# Design review: an antibody Fv against archaeal acylphosphatase

The target is an archaeal acylphosphatase, a small enzyme that hydrolyzes acyl phosphates. Its site consists of β-strands, the adjoining loops and a little of one helix.

Target sequence: MNEEKRVEIKVFGLVQGVFFRASTRDVGRKLGLKGTVRNMNDGSVEIIAEGTEEKLSKLIKFAKQGPPSAEVYDVQVTWIQAKGDMTYFGISF

Starting Fv: VH: QVQLVQSGAEVKKPGASVKVSCKASGYTFTDYEINWMRQAPGQGLEWMGWINPKARNSTYADKFQGRVTFTLDTSISTAYMELSRLRSDDTAVYYCARLNPKLRGFDYWGQGTLVTVSS VL: DVVMTQSPLSLPVTLGQPASISCRSSQSALTSLGKNNLHWYLQKPGQSPQLLIYLGSNRYSGVPDRFSGSGSGTDFTLKISRVEAEDVGVYYCMQLLNFRFTFGQGTKLEIK

Backbone model:
């Protein structure tokens, strides 16, 4: 039984306007993760998610690849303790 | 035949502003960021920031934040850099360059625009 | 902030001999994707810079194979196996990190 963890993921590259947020939401929901994804003013995509380490690692693998139209330059991941404040995986603005 | 053609040389007084144009041809303008660099006489290259024509957002190097603005006219495939409150140490050649997202580097550069700031 | 340091800053070379230029970064250019976001440019006298090497070791289209890039992380090297007269100019390394670009100071290559 895996304990809940939290990741904060920042995705750099050609990652806005390429369906990255919608694809991330769909992957997060399929994995049963709680969290959010948003476009940042600097051009990156931010993903914040909570769940088991196994499921979060799958989400990170997706973020490194991105949807077909994306070009991912780098992914920066921060692991922290779960806060229990996340909801059904959605897009935020 | 990708080409970036910049506006001509400018001479300005301290306190003025300058606006340099960069007209792109030979590719889909909205698919590539335009990055701006400058080079003071006898000095190295300095990155100033970029603008994304599709997303219509920009990043500025900290040194230029508050003095530089990047704009676009997509109908004529042209990017602009405006630098305000000019000082004598802003004398430089200003370059635009296209970022190739697959290479993550600048594959085509404009010819440069000399901006001279003197009293 | 990233600080890029090139060595040497001035490089006189005998025609036909090898040349080597070092680039060191204060922050790793190797990303979590296993690629180095580090590039090399040449600025010939009176010209705009031109891309030579991208992502650490890949030659850009049309660049002669006497140019090679190597290294990973914080230490990178550009090598010219046999310097030709057309290789004269200033060589710059450049790093991409967090959408920000940083150039090295430049290395001026001259034929002695």
């Amino acid at each position: 039984m895996n304990e809940e963890k939290r990741v904060e993921i920042k995705v750099f590259g050609l990652v806005q306007g390429v369906f990255f947020r919608a694809s991330t939401r769909d992957v997060g929901r399929k994995l049963g993760l709680k969290g959010t994804v948003r476009n940042m003013n600097d051009g990156s995509v931010e993903i914040i998610a909570e769940g088991t380490e196994e499921k979060l690692s799958k989400l990170i693998k997706f973020a490194k690849q991105g949807p077909p139209s994306a070009e991912v330059y780098d992914v920066q991941v921060t692991w922290i303790q779960a806060k229990g404040d996340m909801t059904y995986f959605g897009i935020s603005f | 035949q990708v080409q970036l053609v910049q506006s001509g040389a400018e001479v300005k007084k301290p306190g003025a502003s300058v606006k340099v144009s960069c007209k792109a041809s030979g590719y889909t303008f909205t698919d590539y960021e335009i990055n701006w660099m400058r080079q003071a006489p006898g000095q190295g290259l300095e990155w100033m920031g970029w603008i994304n024509p599709k997303a219509r957002n920009s990043t500025y190097a900290d040194k230029f934040q508050g003095r530089v603005t990047f704009t676009l006219d997509t109908s004529i495939s042209t990017a602009y850099m405006e630098l305000s409150r000019l000082r004598s140490d802003d004398t430089a050649v200003y370059y635009c360059a296209r970022l190739n997202p697959k290479l993550r580097g600048f594959d085509y550069w404009g010819q440069g625009t000399l901006v001279t700031v003197s009293s | 902030d990233v600080v890029m340091t090139q060595s040497p800053l001035s490089l006189p070379v005998t025609l036909g001999q090898p040349a080597s230029i070092s680039c060191r970064s204060s922050q790793s250019a190797l990303t979590s994707l296993g690629k180095n976001n580090l590039h090399w440019y040449l600025q010939k006298p009176g010209q705009s810079p031109q891309l030579l090497i991208y992502l650490g070791s890949n030659r850009y289209s049309g660049v002669p194979d006497r140019f090679s890039g190597s290294g990973s992380g914080t230490d990178f090297t550009l090598k010219i196996s046999r310097v030709e007269a057309e290789d004269v100019g200033v060589y710059y390394c450049m790093q991409l990190l967090n959408f920000r670009f940083t150039f090295g100071q430049g290395t001026k290559l001259e034929i002695k």

Nothing here has been tested at the bench: structures and outcomes alike are computed predictions. H: and L: mark the antibody's heavy and light chains, and target residues have no prefix. Numbering is sequential along each chain.

At the start, H:P101, H:R104, L:L33 and L:L96 surround Y73, while H:K102 and H:R104 form salt bridges with E71. L:S32 hydrogen-bonds to D74 and the V75 backbone. L:N98 and L:F99 both lie against F12.

## 1. L:F99N and L:R100L

Together, L:F99N and L:R100L in CDR-L3 rank far worse than the start, which remains the working design. L:F99 covers F12, G13 and D42 through S44, whereas L:R100 has no stable target contact. The variant cannot be placed reliably, so the cost could come from losing the ring, disturbing the loop, or both.

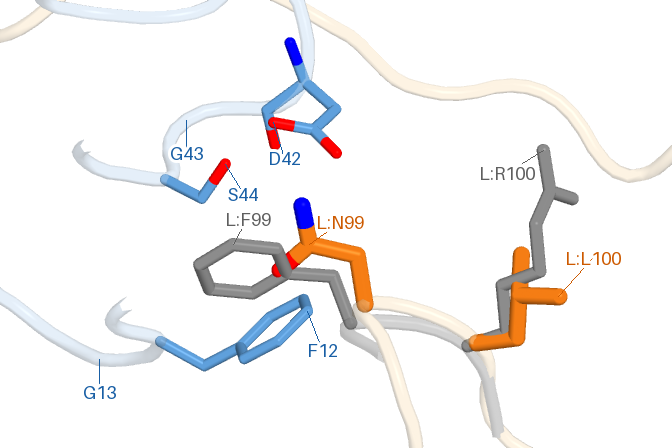
L:F99N and L:R100L are overlaid on the earlier pose near F12, G13 and D42, with old side chains gray, new ones orange and target residues blue. These views use one predicted model apiece and draw its polar contacts as dashes; the text follows the consensus of the predictions, so the two can differ.

## 2. H:E33N

H:E33N in CDR-H1 leaves predicted binding about the same and is not kept. The glutamate has no consistent partner, and the neutral asparagine only grazes L14. H:P101 gains contact with L14 and a backbone hydrogen bond to Y73, but H:R104 loses its E71 salt bridge. These changes may offset each other.

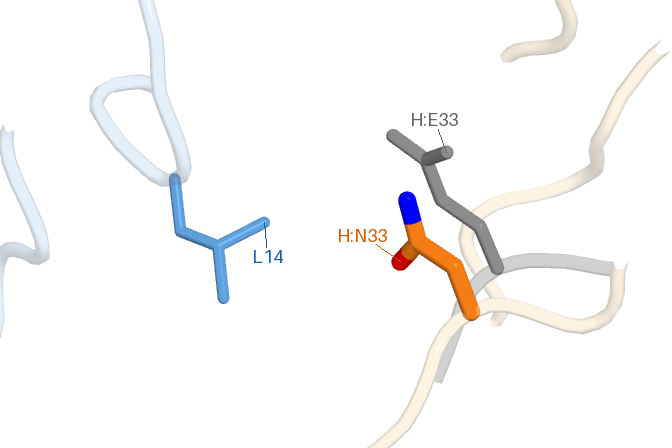
H:E33N is shown beside L14.

## 3. L:L33T and L:L96Y

The variant carrying L:L33T and L:L96Y underperforms badly in silico and is dropped. In CDR-L1, L:L33 rests on K64, V72 and Y73, and in CDR-L3, L:L96 also meets Y73. No dependable pose emerges for the replacements. Threonine offers less nonpolar surface and tyrosine may crowd Y73, but their effects cannot be separated.

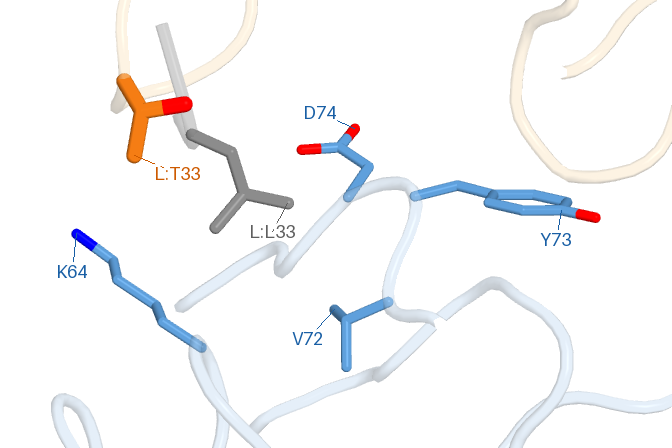
L:L33T is overlaid on the earlier pose with K64, V72, Y73 and D74.

## 4. L:N37K and L:F99N

Combining L:N37K with L:F99N is predicted to improve binding, and both enter the working design. Where L:N37 in CDR-L1 hardly reaches Y73, the longer lysine lies against it and hydrogen-bonds to its backbone. L:N99 retains the F12 contact and exchanges the ring's other packing for hydrogen bonds to the G13 and D42 backbones, a natural role for a small amide.

CDR-H2 also engages: H:W50 meets G43, H:A55 meets Q16 and H:N57 hydrogen-bonds to Q16, although H:R104 loses its E71 salt bridge. Neither mutation can be credited alone, and the contrast with variant 1 suggests that what accompanies L:F99N matters.

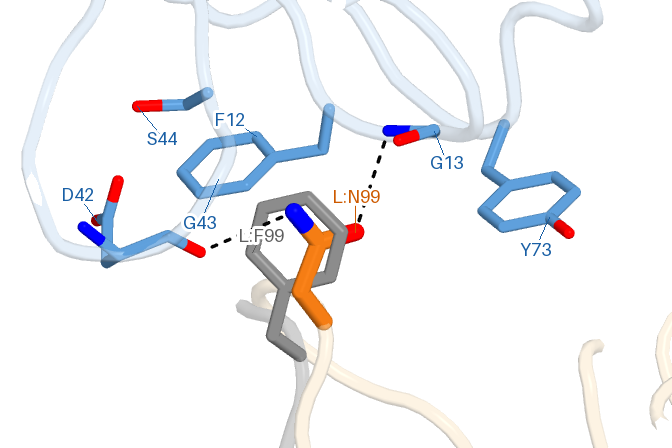
L:F99N is shown among F12, G13, D42, G43, S44 and Y73.

## 5. H:W50Y and H:N52G

H:W50Y and H:N52G, both in CDR-H2, are expected to hurt severely and are not adopted. H:W50 sits against D42 and G43, while H:N52 skims L14 and Q16. The variant's placement is uncertain. A smaller ring could lose packing, and glycine could make the loop too flexible.

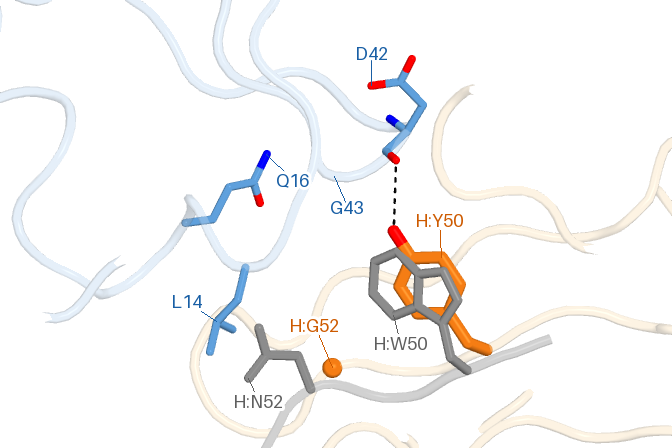
H:W50Y and H:N52G appear with L14, Q16, D42 and G43.

## 6. H:K54H

With H:K54H in CDR-H2, the Fv ranks far worse, so the lysine stays. H:K54 only brushes G17 and V18, whereas histidine packs against G17 and hydrogen-bonds to its backbone. These closer contacts do not explain the loss.

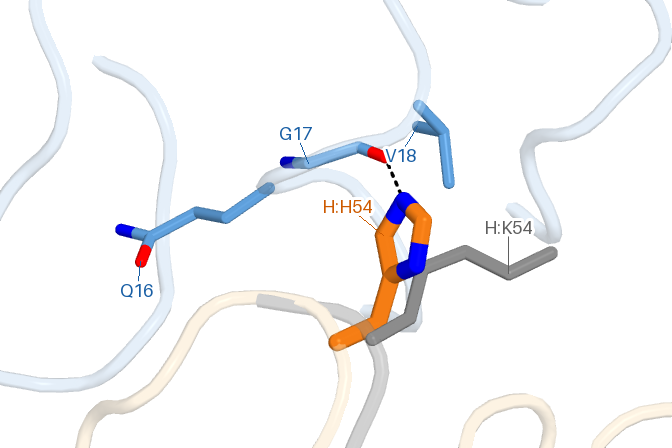
H:K54H is shown next to Q16, G17 and V18.

## 7. L:N98I

L:N98I in CDR-L3 is predicted to impair binding and is set aside. Both side chains contact F12, but isoleucine cannot reproduce the asparagine's hydrogen bond to Q76. That polar link appears to be worth more than extra hydrophobic character beside the ring.

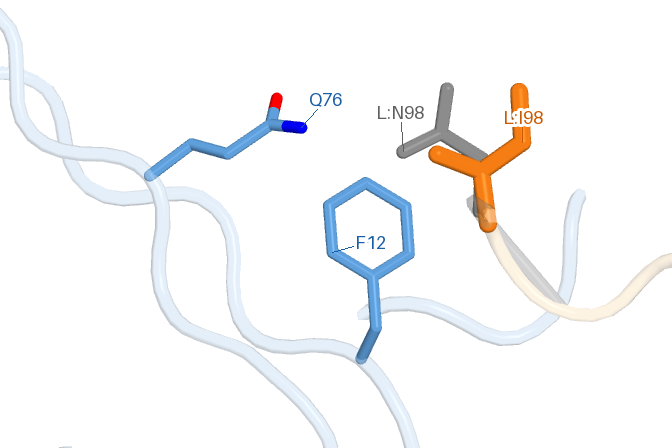
L:N98I is shown with F12 and Q76.

## 8. L:K37R and L:N99R

Two arginine mutations, L:K37R and L:N99R, together underperform the working design by a wide margin in silico. L:R37 loses the lysine's hydrogen bond to the Y73 backbone and scarcely touches that residue. L:R99 contacts F12, G13 and Y73 and keeps the backbone bond to G13, but not the one to D42.

H:P101 gains a backbone hydrogen bond to Y73 without rescuing the variant. Bulky guanidinium groups may fit these backbone sites poorly, though either mutation could dominate.

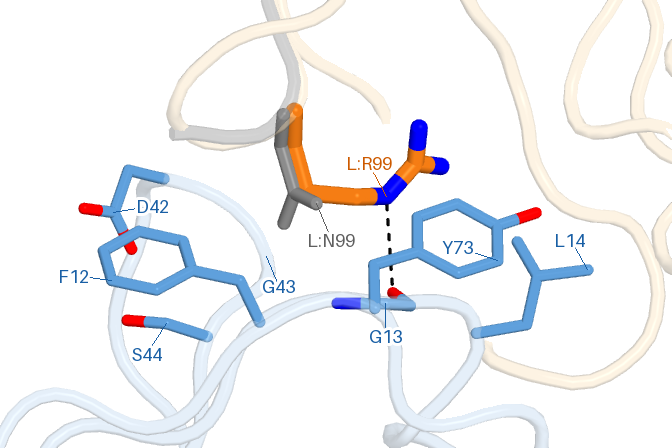
L:N99R appears with target residues including F12, G13, D42 and Y73.

## 9. L:N99D

On its own, L:N99D is predicted to impair binding sharply, and the asparagine is retained. L:N99 touches F12 and bonds to the G13 and D42 backbones, while the aspartate variant has no trustworthy pose. Aspartate is similar in size but cannot donate hydrogen bonds to backbone carbonyls, and it would bring negative charge near D42. Either could account for the result.

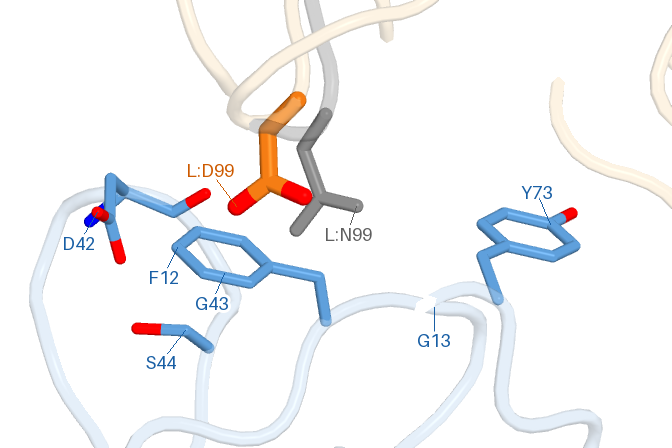
L:N99D is superimposed on the earlier pose near F12, G13, D42 and G43.

## 10. L:S32K

L:S32K in CDR-L1 ranks far worse and is discarded. The serine bonds to D74 through both its backbone and its side chain, and also to the V75 backbone. With lysine, the complex is not modelled confidently. Although its charge complements D74, the long side chain probably cannot replace a hydroxyl held so close to the strand.

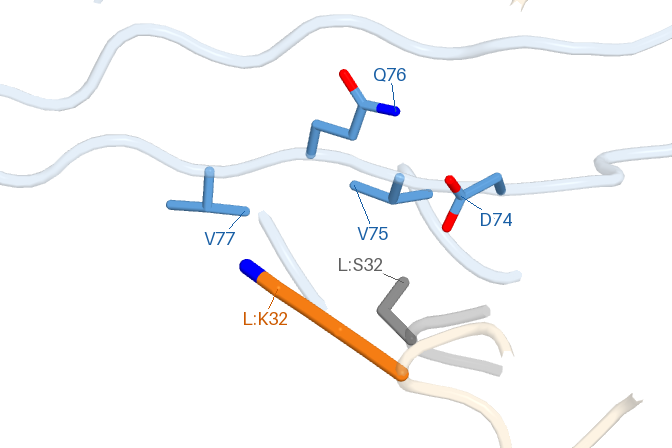
L:S32K is overlaid on the earlier pose alongside D74, V75, Q76 and V77.

## 11. H:R104Q

The CDR-H3 mutation H:R104Q outperforms the working design in silico and is carried forward. Glutamine keeps the packing against Y73 and gives up a hydrogen bond to the V72 backbone, so the contacts offer no clear reason for the gain. The arginine has lacked its E71 salt bridge since variant 4, and a neutral side chain may be cheaper to bury than an unpaired charge.

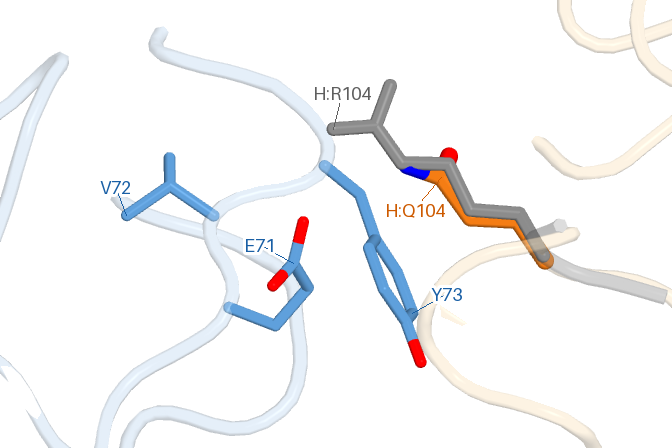
H:R104Q is shown beside E71, V72 and Y73.

## 12. H:S58P and L:S32W

Pairing H:S58P with L:S32W is expected to hurt greatly, and neither is kept. H:S58 in CDR-H2 makes only glancing contact with N41, while L:S32 bonds to D74 and V75. Neither replacement holds a consistent target contact.

The pose shifts, H:W50 leaves D42 and G43, and L:N99 loses its bond to the D42 backbone. Variant 10 makes the bulky tryptophan a plausible cause, but proline may also distort its own loop.

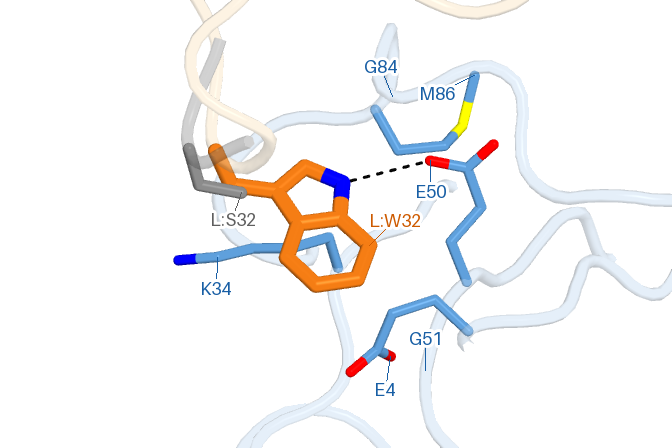
L:S32W is shown with the old binder laid onto the new pose, near E4, K34, E50, G51, G84 and M86.

## 13. H:E33N and L:T31S

H:E33N and L:T31S together rank better, giving a new working design. H:N33 lightly touches L14, where glutamate has no stable contact, and L:S31 in CDR-L1 rests on D74 as threonine does. H:W50 moves from D42 and G43 to L14, H:T59 meets D42, and the H:P101 backbone bonds to Y73. L:L33 loses contact with D74.

The benefit may lie in this wider rearrangement. H:E33N alone is neutral in variant 2, but that background differs, so the gain cannot be assigned to L:T31S.

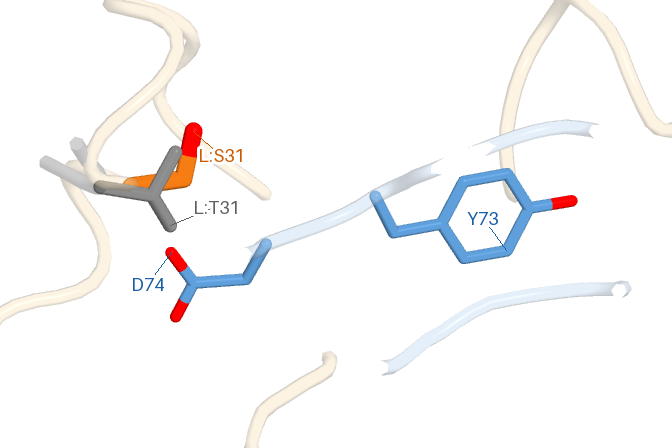
L:T31S appears with Y73 and D74.

## 14. H:Q104R and L:N99F

Restoring two starting residues through H:Q104R and L:N99F is predicted to impair binding heavily, so the working design stands. The variant replaces the glutamine against Y73 and removes the amide that now bonds to the G13, D42 and G43 backbones. It yields no reliable pose. Both residues make contacts in the starting Fv, which suggests that their fit depends on the surrounding sequence.

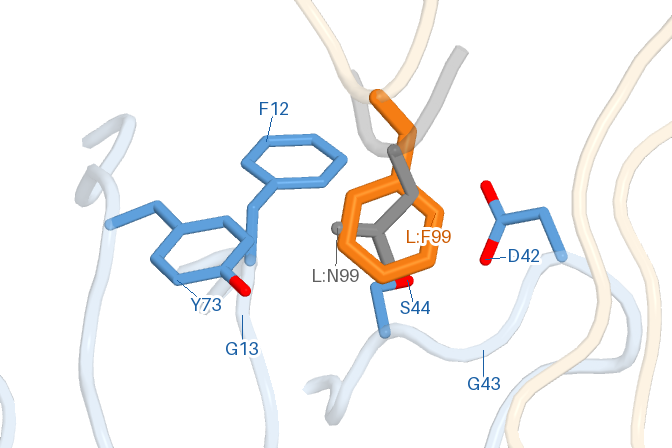
L:N99F is shown with F12, G13, D42, G43, S44 and Y73.

## 15. L:S32T and L:N99R

A variant with L:S32T and L:N99R ranks far worse and is not taken further. It alters two hydrogen-bonding centers, one facing D74 and V75 and the other facing G13, D42 and G43, and its position on the target is unresolved. Threonine keeps a hydroxyl but adds a methyl that may crowd the strand. Arginine also features in the unfavorable variant 8, though it is never tested alone.

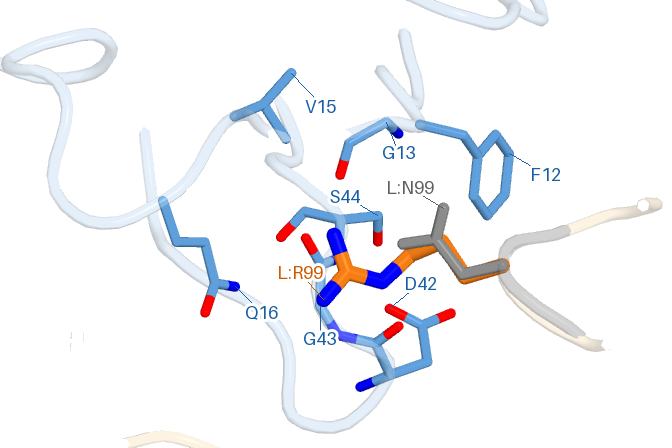
L:N99R is superimposed on the earlier pose near F12, G13, Q16 and D42.

## 16. H:W50F

H:W50F performs about level with the working design in silico, and tryptophan stays. The indole lies against L14, whereas the smaller phenyl ring just skims D42 and G43. H:N52 and H:T59 gain hydrogen bonds to the Q16 and N41 backbones, respectively, and H:L99 meets Y73. In exchange, H:P101 loses its bond to Y73, H:K102 its packing with E71, and L:L33 its packing with Y73. The gains and losses appear to balance.

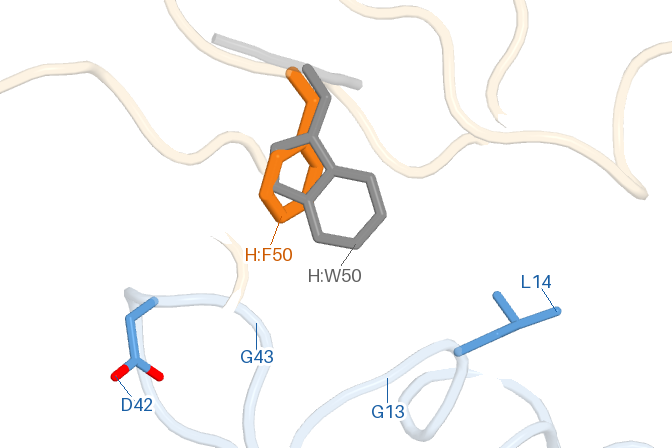
H:W50F is shown among G13, L14, D42 and G43.

## 17. L:L97T

L:L97T in CDR-L3 is expected neither to help nor to hurt, and is not adopted. Neither residue has a persistent target contact, which may explain the tolerance. Elsewhere, L:S31 gains a hydrogen bond to the Y73 backbone and L:K37 a salt bridge with D74, while H:W50 loses contact with L14.

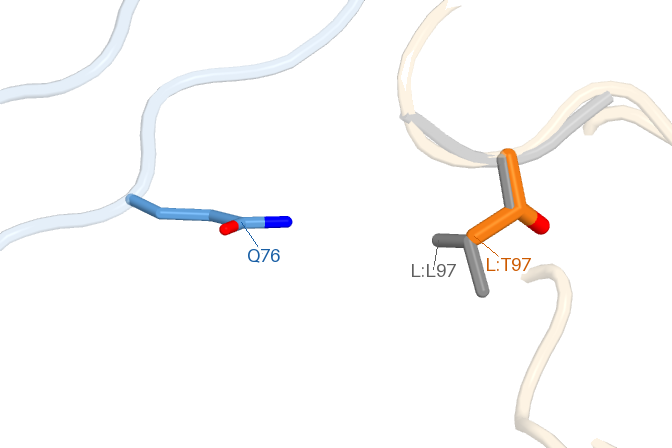
L:L97T is shown with Q76.

## The resulting design

The overall best is variant 13, which ranks far better than the start and has a confidently predicted interface. It carries H:E33N, H:R104Q, L:T31S, L:N37K and L:F99N.

Final Fv: VH: QVQLVQSGAEVKKPGASVKVSCKASGYTFTDYNINWMRQAPGQGLEWMGWINPKARNSTYADKFQGRVTFTLDTSISTAYMELSRLRSDDTAVYYCARLNPKLQGFDYWGQGTLVTVSS VL: DVVMTQSPLSLPVTLGQPASISCRSSQSALSSLGKNKLHWYLQKPGQSPQLLIYLGSNRYSGVPDRFSGSGSGTDFTLKISRVEAEDVGVYYCMQLLNNRFTFGQGTKLEIK

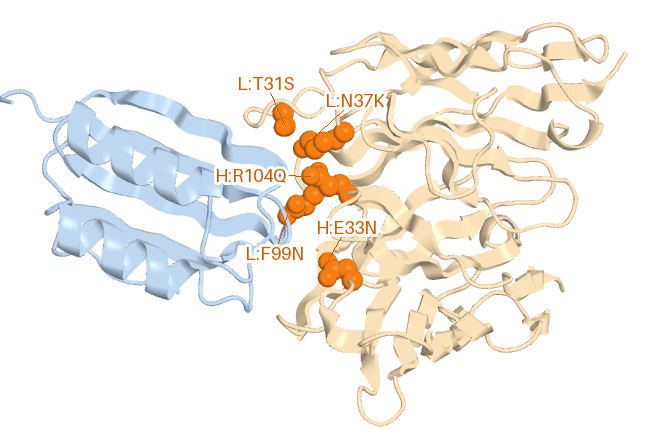
The whole final complex shows the target in pale blue and the binder in pale orange, with side chains that differ from the start as orange spheres.

## What this target wants from a binder

The predictions favor small polar side chains where the target exposes its backbone. The clearest cases are serine at L:32, bonding to D74 and V75, and asparagine at L:99, bonding to G13, D42 and G43. Asparagine is also preferred to isoleucine at L:98, where it contacts both F12 and Q76.

Around Y73, the favored design places nonpolar or neutral side chains: leucines at L:33 and L:96, proline at H:101, and glutamine rather than arginine at H:104. H:K102 supplies the positive charge for E71. Lysine at L:37 is supported only as half of a pair and is not among the final design's firm contacts.

On the loop side, H:W50 covers L14, H:A55 and H:N57 engage Q16, and H:T59 meets D42. Phenylalanine is tolerated at H:50, as is threonine at the noncontacting L:97. Lysine is strongly favored over histidine at H:54, for reasons the contacts leave open.

The predictions argue against bulk at L:32, negative charge at L:99 and loss of the amide at L:98. Paired mutations also caution, less specifically, against arginine at L:37 and L:99, replacing both leucines beside Y73, and combining H:W50Y with H:N52G. Overall, they favor preserving the light chain's short hydrogen-bonding side chains over adding contacts for their own sake.